The binder covers one face of a helix, together with the loops beside it, on a YjgF family translation initiation inhibitor from Bacillota. The binder is a nanobody of 117 residues, and numbering runs sequentially along each chain rather than by an antibody scheme. Every structure and effect described here is computed, not measured.

Target: MNIFLKIGDSVPRDDCISEIVQLGDFVYLSGQTGRGTTFHEQCVTACYRVIDVLKDLDLRIDHIVKFTVYLTDISLKDQFISVFKNFVEAPYPAMTIVEVSALENDAMIEIEGIGVNTLRHEKSMQSSNCSDCDDQPTH

Starting binder: QWQLVESGGGLVQAGGSLRLSCTASGFTFRRAGVGWYRQTAGNEREWVAFIFRGGTIIYADSVKGRFTISRDNAKNTVYLQMNSLKPEDTAVYYCAADPGPRSPESWGQGTPVTVSS

Modelled complex:
């Protein structure tokens, strides 16, 4: 048993899969499927589900550095991007988008991610006095 | 096994208000997303409002500003407060629970809402 894993408050999927895990500063997000009758609805709900799971560790979507997006129809990629743009700002994450033959529960989209928890560093940099920073200058 | 029971539907005049309730029994209510869909005659169910497990709330554009979703985890209940009702809001309203991306949603029986002009 790895006692250094930090997990959210989520009930494990199938009694063996966490929604989100952290080890050290590294964060791993289980895939989040979309819900709804249209591809647009599924994109919106998948993105919000990612945000929602990240809250288990007080993280924002900009803590995800790499997304992998699974679509059942790659021709819909640009529609996904038009939704995704509303959830992110520069600097933008890395992303891979691929087509798969099927997703769980007949979903049209699934989003997973890998992130870095930088909250401790962010709080340190927000102070006007960085006396507890390692060898870093103030800013 | 999730069981969902809706209540609070009925007939209301345009401009009026109605509060829907949905009580869940089963596994872990507080760890599931919960929300409301509606269905008009001849159409598929459409999403109305949803609370994700972590507390994020989303609304369909057609109801934003008029409807408010909330949950009471101690009572295993989700509410939909519907204000400024329009005839276009006439539908059967279904409660839904979403235990996670790998499990199918659970649905209530539906509660009809009629908004007369």
């Amino acid at each position: 048993m790895n006692i250094f894993l930090k997990i959210g408050d989520s009930v494990p999927r199938d009694d063996c899969i966490s929604e989100i895990v952290q080890l050290g500063d590294f964060v791993y997000l289980s895939g989040q499927t979309g819900r709804g009758t249209t591809f647009h609805e599924q994109c919106v709900t998948a993105c919000y589900r990612v945000i929602d799971v990240l809250k288990d560790l007080d993280l924002r979507i900009d803590h995800i550095v790499k997304f992998t997006v699974y679509l059942t129809d790659i021709s819909l990629k640009d529609q996904f991007i038009s939704v995704f743009k509303n959830f992110v700002e520069a600097p933008y994450p890395a992303m891979t988008i691929v087509e798969v033959s099927a997703l769980e529960n007949d979903a049209m989209i699934e989003i997973e991610g890998i992130g870095v928890n930088t909250l401790r560093h962010e709080k340190s940099m927000q102070s006007s006095n960085c006396s507890d920073c390692d060898d870093q200058p103030t800013h | 096994q999730w069981q969902l029971v809706e209540s609070g539907g009925g007939l209301v005049q345009a401009g009026g208000s109605l509060r829907l309730s949905c009580t869940a029994s089963g596994f872990t209510f507080r760890r599931a997303g919960v929300g409301w869909y509606r269905q008009t005659a001849g159409n598929e169910r459409e999403w109305v409002a949803f609370i994700f497990r972590g507390g994020t709330i989303i609304y369909a554009d057609s109801v934003k500003g008029r409807f408010t979703i909330s949950r009471d985890n101690a009572k295993n209940t989700v509410y939909l407060q519907m204000n400024s009702l329009k005839p276009e809001d006439t539908a059967v309203y279904y409660c839904a629970a979403d235990p996670g991306p790998r499990s199918p949603e659970s649905w209530g029986q539906g509660t009809p809402v009629t908004v007369s002009s």

At the start, the binder's CDR2 lies against the helix at target T45, Y48, R49, D52, K55 and D56, while CDR3 reaches the loops at target T33, R35, E104 and N105. Each round changes the parent, meaning the best binder so far.

Round 1. Bearing T to S at position 56 and G to A at position 100, the binder is predicted to bind less strongly. In the parent, T56 rests against target Y48 and hydrogen-bonds to target D52 and K55, and the G100 backbone bonds to target R35. Serine gives up a methyl group, while alanine adds one and restricts the backbone. The variant cannot be placed reliably, so either could be responsible. The parent stays.

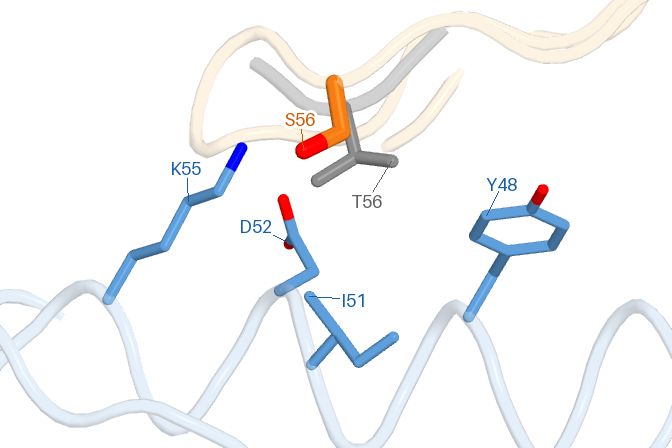
T to S at position 56, overlaid on the parent's pose near target Y48, D52 and K55, with the old side chain gray, the new one orange and target residues blue. Only one of the repeated predictions is pictured each time, with dashes for its possible hydrogen bonds; the text goes by what most predictions agree on, which may be fewer bonds.

Round 2. Carrying S to Q at position 103 and E to L at position 105, the design is predicted to be a stronger binder than the parent. Binder Q103 keeps the backbone hydrogen bond to target R35, and L105 still lies against that arginine but cannot form glutamate's salt bridge. Binder P101 also loses a backbone bond to target N105. These contacts do not explain the gain. Both changes are carried forward.

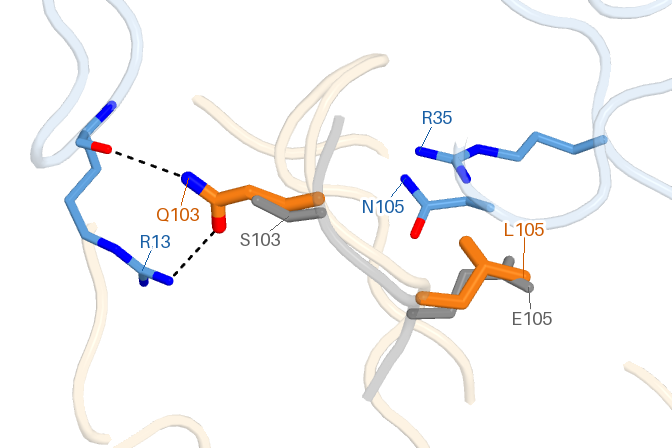
S to Q at position 103 and E to L at position 105, with target R13, R35 and N105.

Round 3. If we introduce P to Y at position 99 and G to N at position 100, we see tighter predicted binding. Binder P99 has no steady contact, whereas Y99 pairs its backbone with that of target D9, perhaps because replacing proline frees an amide. Position 100 trades its backbone bond to target R35 for a bond to the D9 backbone. Binder T28 also bonds to target D9, and binder P101 meets target I7. Engaging this loop may account for the gain, and the variant becomes the parent.

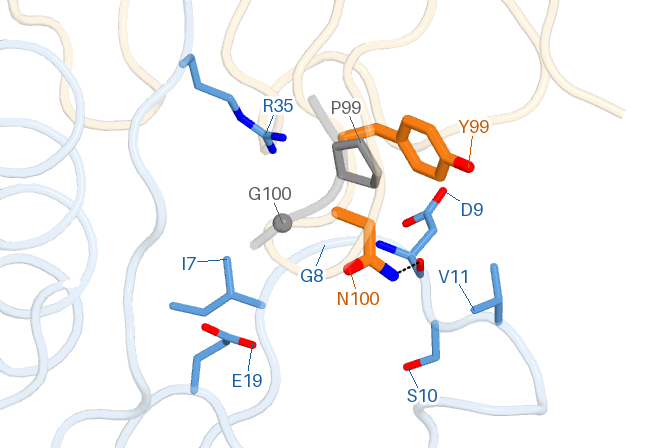
P to Y at position 99 and G to N at position 100, with target I7 through V11, E19 and R35.

Round 4. After Y to F at position 99 and P to L at position 104, the modelled interface is much less stable. The parent's Y99 holds target D9 through its backbone, which phenylalanine could also do, and its P104 sits against target N105. Losing proline's rigid ring may loosen CDR3, but no dependable pose emerges to check this. Neither change is kept.

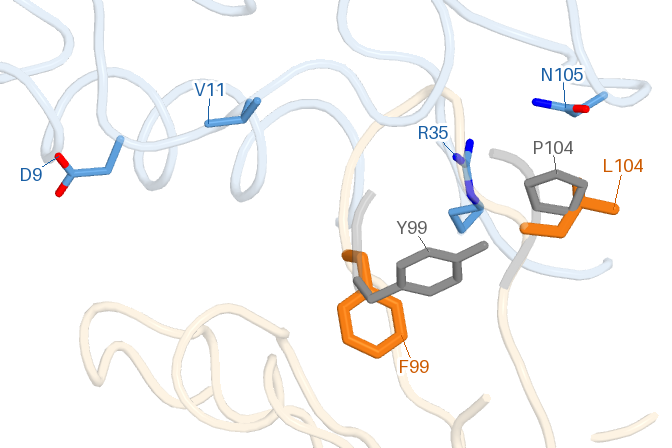
Y to F at position 99 and P to L at position 104, with target D9, V11, R35 and N105.

Round 5. Should we change G to K at position 54, N to Q at position 100 and L to F at position 105, recognition of the target is expected to deteriorate sharply. Binder K54 retains the backbone bond to target D52 and adds salt bridges to target D9 and D56, and F105 stays on target R35. However, Q100 only grazes the target, and the bonds from binder positions 28 and 100 to target D9 disappear. The new charge pairs apparently fail to compensate, and the parent stands.

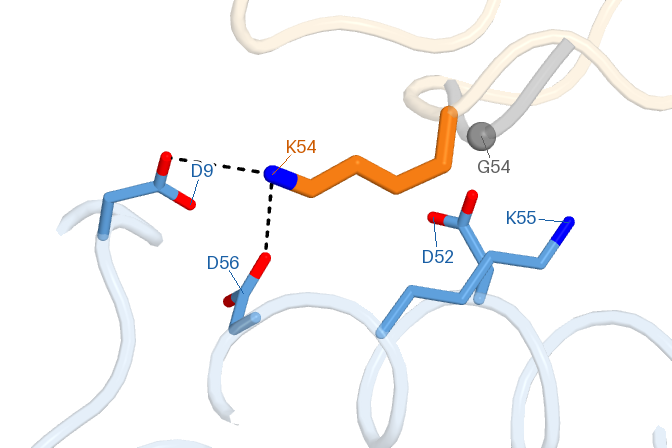
G to K at position 54, with target D9, D52, K55 and D56.

Round 6. Bearing I to E at position 58 and P to M at position 101, the binder is predicted to bind far less strongly. The parent's I58 leans on target Y48, while its P101 contacts target I7 and E19 and bonds through its backbone to target R49. The variant's placement is uncertain, but a charge beside the aromatic ring and a more flexible CDR3 are both plausible costs. Both changes are dropped.

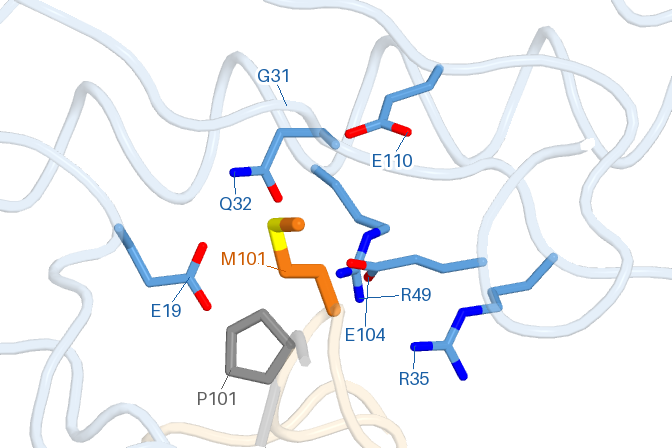
P to M at position 101, with target E19, Q32, R35 and R49.

Round 7. Carrying I to L at position 58 and L to I at position 105, the design is computed to be a weaker binder than the parent. The new side chains keep their respective partners, target Y48 and R35. Elsewhere, binder Y99 and N100 lose their bonds to target D9, and P101 loses its bond to target R49. Altered branching seems enough to disturb CDR3, and the parent remains.

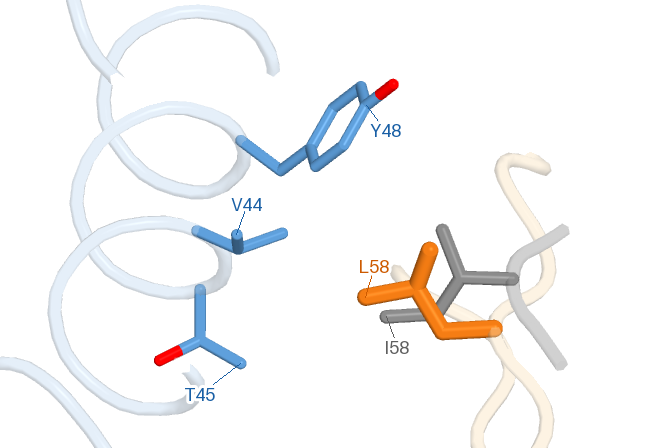
I to L at position 58, with target V44, T45 and Y48.

Round 8. If we introduce R to I at position 53 and Q to M at position 103, the prediction is much looser binding. Backbone bonds to target D52 and R35 survive, but binder R53's salt bridge to target D56 and Q103's hydrogen bond to target D14 are gone. The pose shifts, and binder T28 releases target D9. Nonpolar side chains probably suit these acidic partners poorly. The parent is retained.

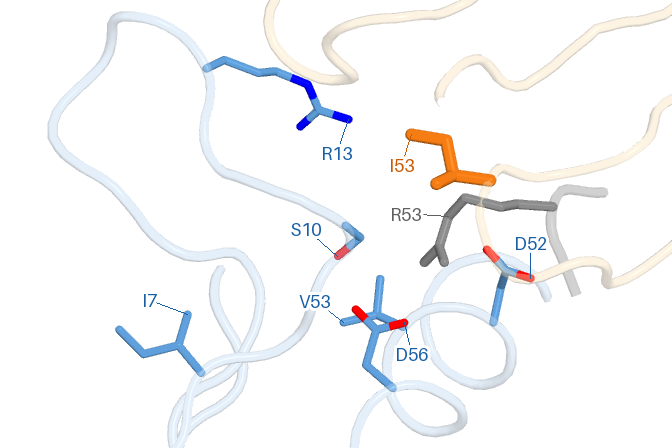
R to I at position 53, with target I7, S10, D52 and D56.

Round 9. After T to L at position 56 and Q to E at position 103, the interface is predicted to be far less stable. In the parent, T56 touches target Y48 and Q103 bonds to target D14. Leucine may crowd the helix and glutamate may repel the aspartate, though there is no trustworthy pose to confirm either. The variant is set aside.

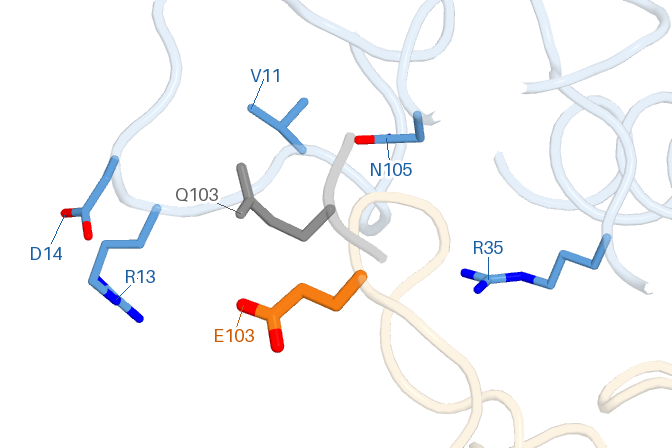
Q to E at position 103, with target V11, R13, D14 and R35.

Round 10. Should we change F to H at position 27 and P to L at position 104, predicted recognition falls steeply. The parent's F27 only brushes target D9, while its P104 lies against target N105. The variant finds no clear binding position. Leucine at 104 also features in round 4, which casts suspicion on it without isolating it. The parent stays.

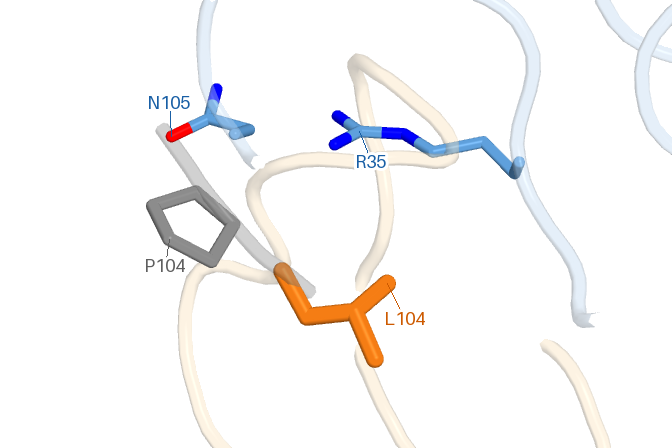
P to L at position 104, overlaid on the parent's pose, with target R35 and N105.

Round 11. Bearing T to W at position 28 and F to L at position 52, the binder is expected to bind much less strongly. Binder W28 touches target D9 without threonine's hydrogen bonds, and Y99 and N100 lose their bonds there too. Where binder F52 spans target T45, Y48 and R49, leucine reaches only Y48, suggesting that a broad ring covers the helix better. Neither change is kept.

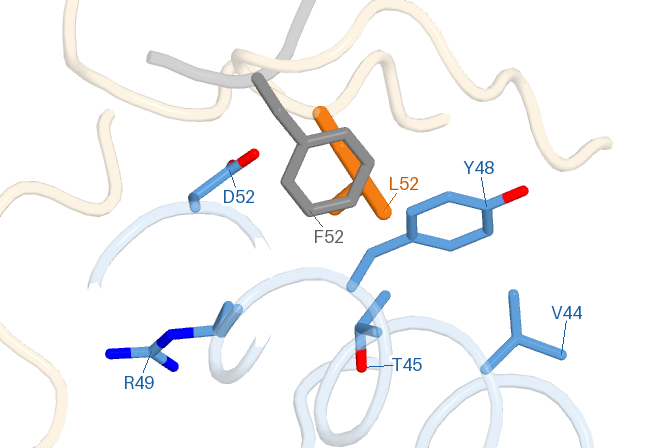
F to L at position 52, with target T45, Y48, R49 and D52.

Round 12. Carrying R to Y at position 31 and N to D at position 100, the design is predicted to be a far weaker binder than the parent. Binder Y31 settles on target G8, which arginine only skims. Binder D100 gives up the bond to target D9, possibly because aspartate lacks asparagine's donor group, and pairs with target R13. The pose moves, and binder T28 and Y99 also lose their bonds to target D9. The parent stands.

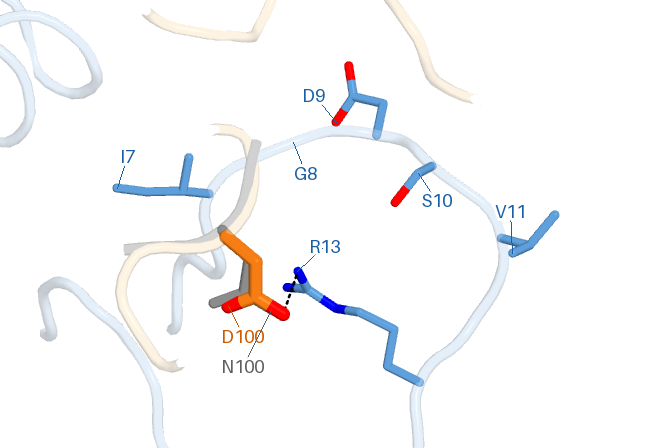
N to D at position 100, with target I7 through V11 and R13.

Round 13. If we introduce F to K at position 52 and R to N at position 102, computed binding is far looser, and the pose is unresolved. Lysine would replace an aromatic ring with a positive charge beside target R49. Asparagine cannot reproduce binder R102's salt bridges to target E19 and E104. Either loss could be costly, and both changes are dropped.

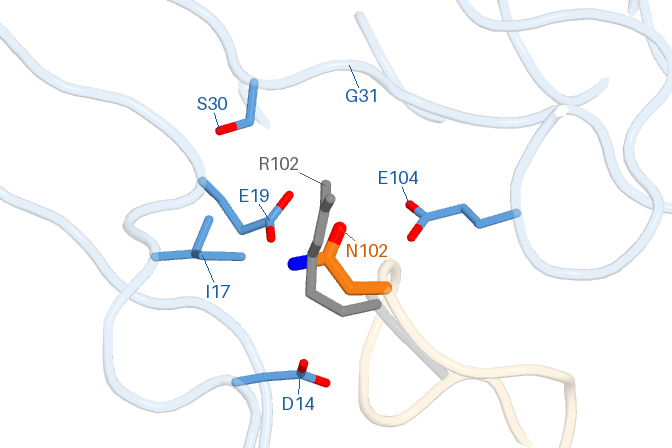
R to N at position 102, overlaid on the parent's pose, with target I17, E19, G31 and E104.

Round 14. After G to N at position 33, I to A at position 58 and L to E at position 105, the modelled interface is much more stable. Binder N33 lightly touches target R49 and D52, where glycine has no steady contact. Binder A58 stays on target Y48, and the restored E105 stays on target R35. The pose shifts: binder T28 loses its bonds to target D9 and F52 leaves target T45, while framework W47 gains a backbone bond to target E41 and packing against target V44 and T45. The smaller alanine may let the framework approach the helix, but no change is tested alone. This variant becomes the parent.

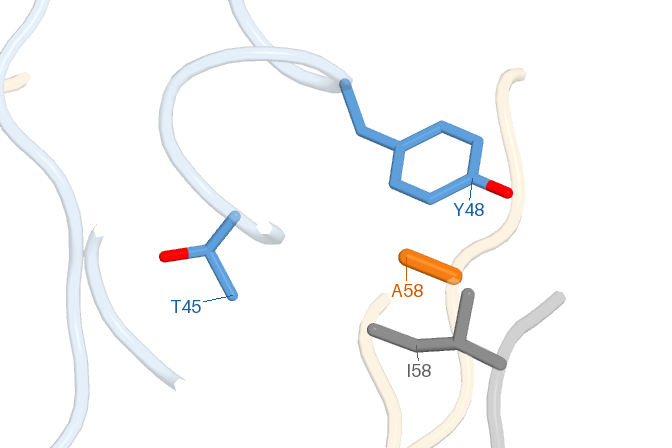
I to A at position 58, with target T45 and Y48.

Round 15. Should we change R to N at position 31 and G to A at position 54, recognition is predicted to continue essentially unaltered. Binder N31 loses arginine's bond to the backbone of target S10. Binder A54 keeps the backbone bond to target D52 and adds packing there and on target K55. The effects may cancel, or both may be small. The parent is kept.

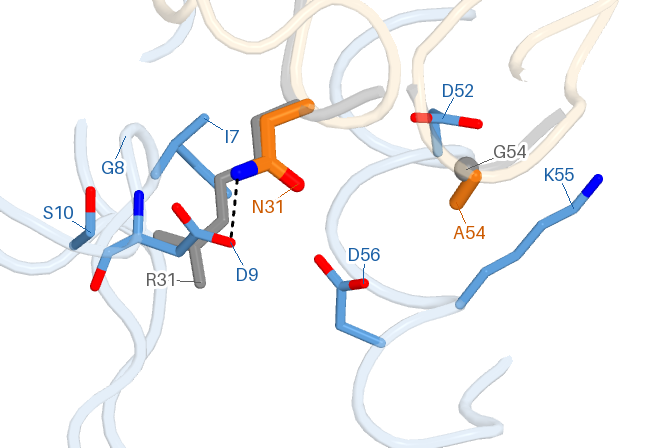
R to N at position 31 and G to A at position 54, with target I7 through S10, D52 and K55.

Round 16. Bearing Y to A at position 99, N to G at position 100 and E to P at position 105, the binder is predicted to bind far less strongly. Binder G100 preserves the backbone bond to target R35, but A99 loses most of tyrosine's contact with target V11 and P12, and P105 scarcely reaches R35. Framework contacts with target T37 and the backbone bond to target E41 also go, hinting that CDR3 helps seat the whole binder. The parent stays.

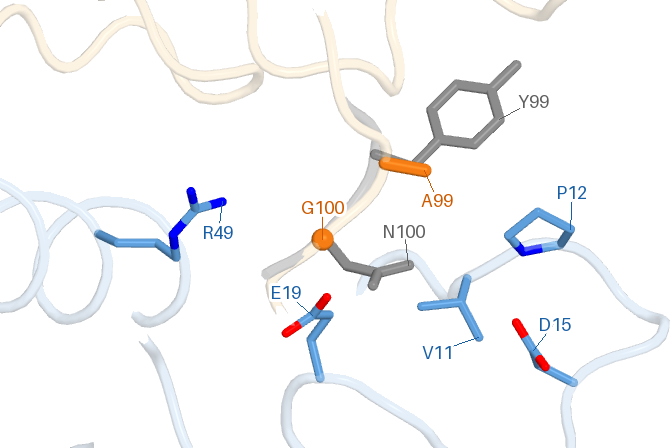
Y to A at position 99 and N to G at position 100, with target V11, P12, E19 and R49.

The best of the series is the round 14 design, with a confidently modelled interface and far stronger predicted binding than the start. It differs from the start by N33, A58, Y99, N100 and Q103.

Final binder: QWQLVESGGGLVQAGGSLRLSCTASGFTFRRANVGWYRQTAGNEREWVAFIFRGGTIAYADSVKGRFTISRDNAKNTVYLQMNSLKPEDTAVYYCAADYNPRQPESWGQGTPVTVSS

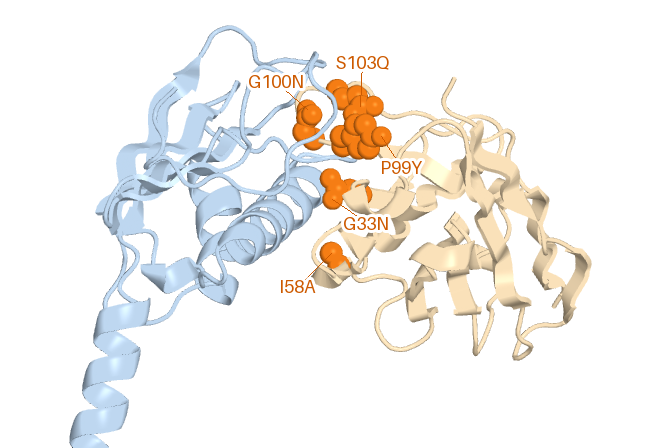
The final complex, with the target pale blue, the binder pale orange and the side chains that differ from the start as orange spheres.

Along the target helix, the predictions favor a binder with aromatic F52 over target Y48 and R49, positive R53 opposite target D56, and compact residues at 54 to 56 whose backbone bonds to target D52. Glycine or alanine appears acceptable at 54, with threonine preferred at 56. A small A58 accompanies close packing of framework W47 against the helix.

In CDR3, they favor acidic D98 between target R35 and R49, aromatic Y99 on target V11 and P12, positive R102 near target E19 and E104, and prolines at 101 and 104. Binder N100 and Q103 hold target R35 through their backbones, whereas hydrogen bonds to target D9 appear dispensable in the final pose. The predictions disfavor variants that remove the ring at binder position 52, the arginines at 53 and 102 or those prolines, or that put an acid at 58, 100 or 103. Because every change comes with others, each preference remains an inference.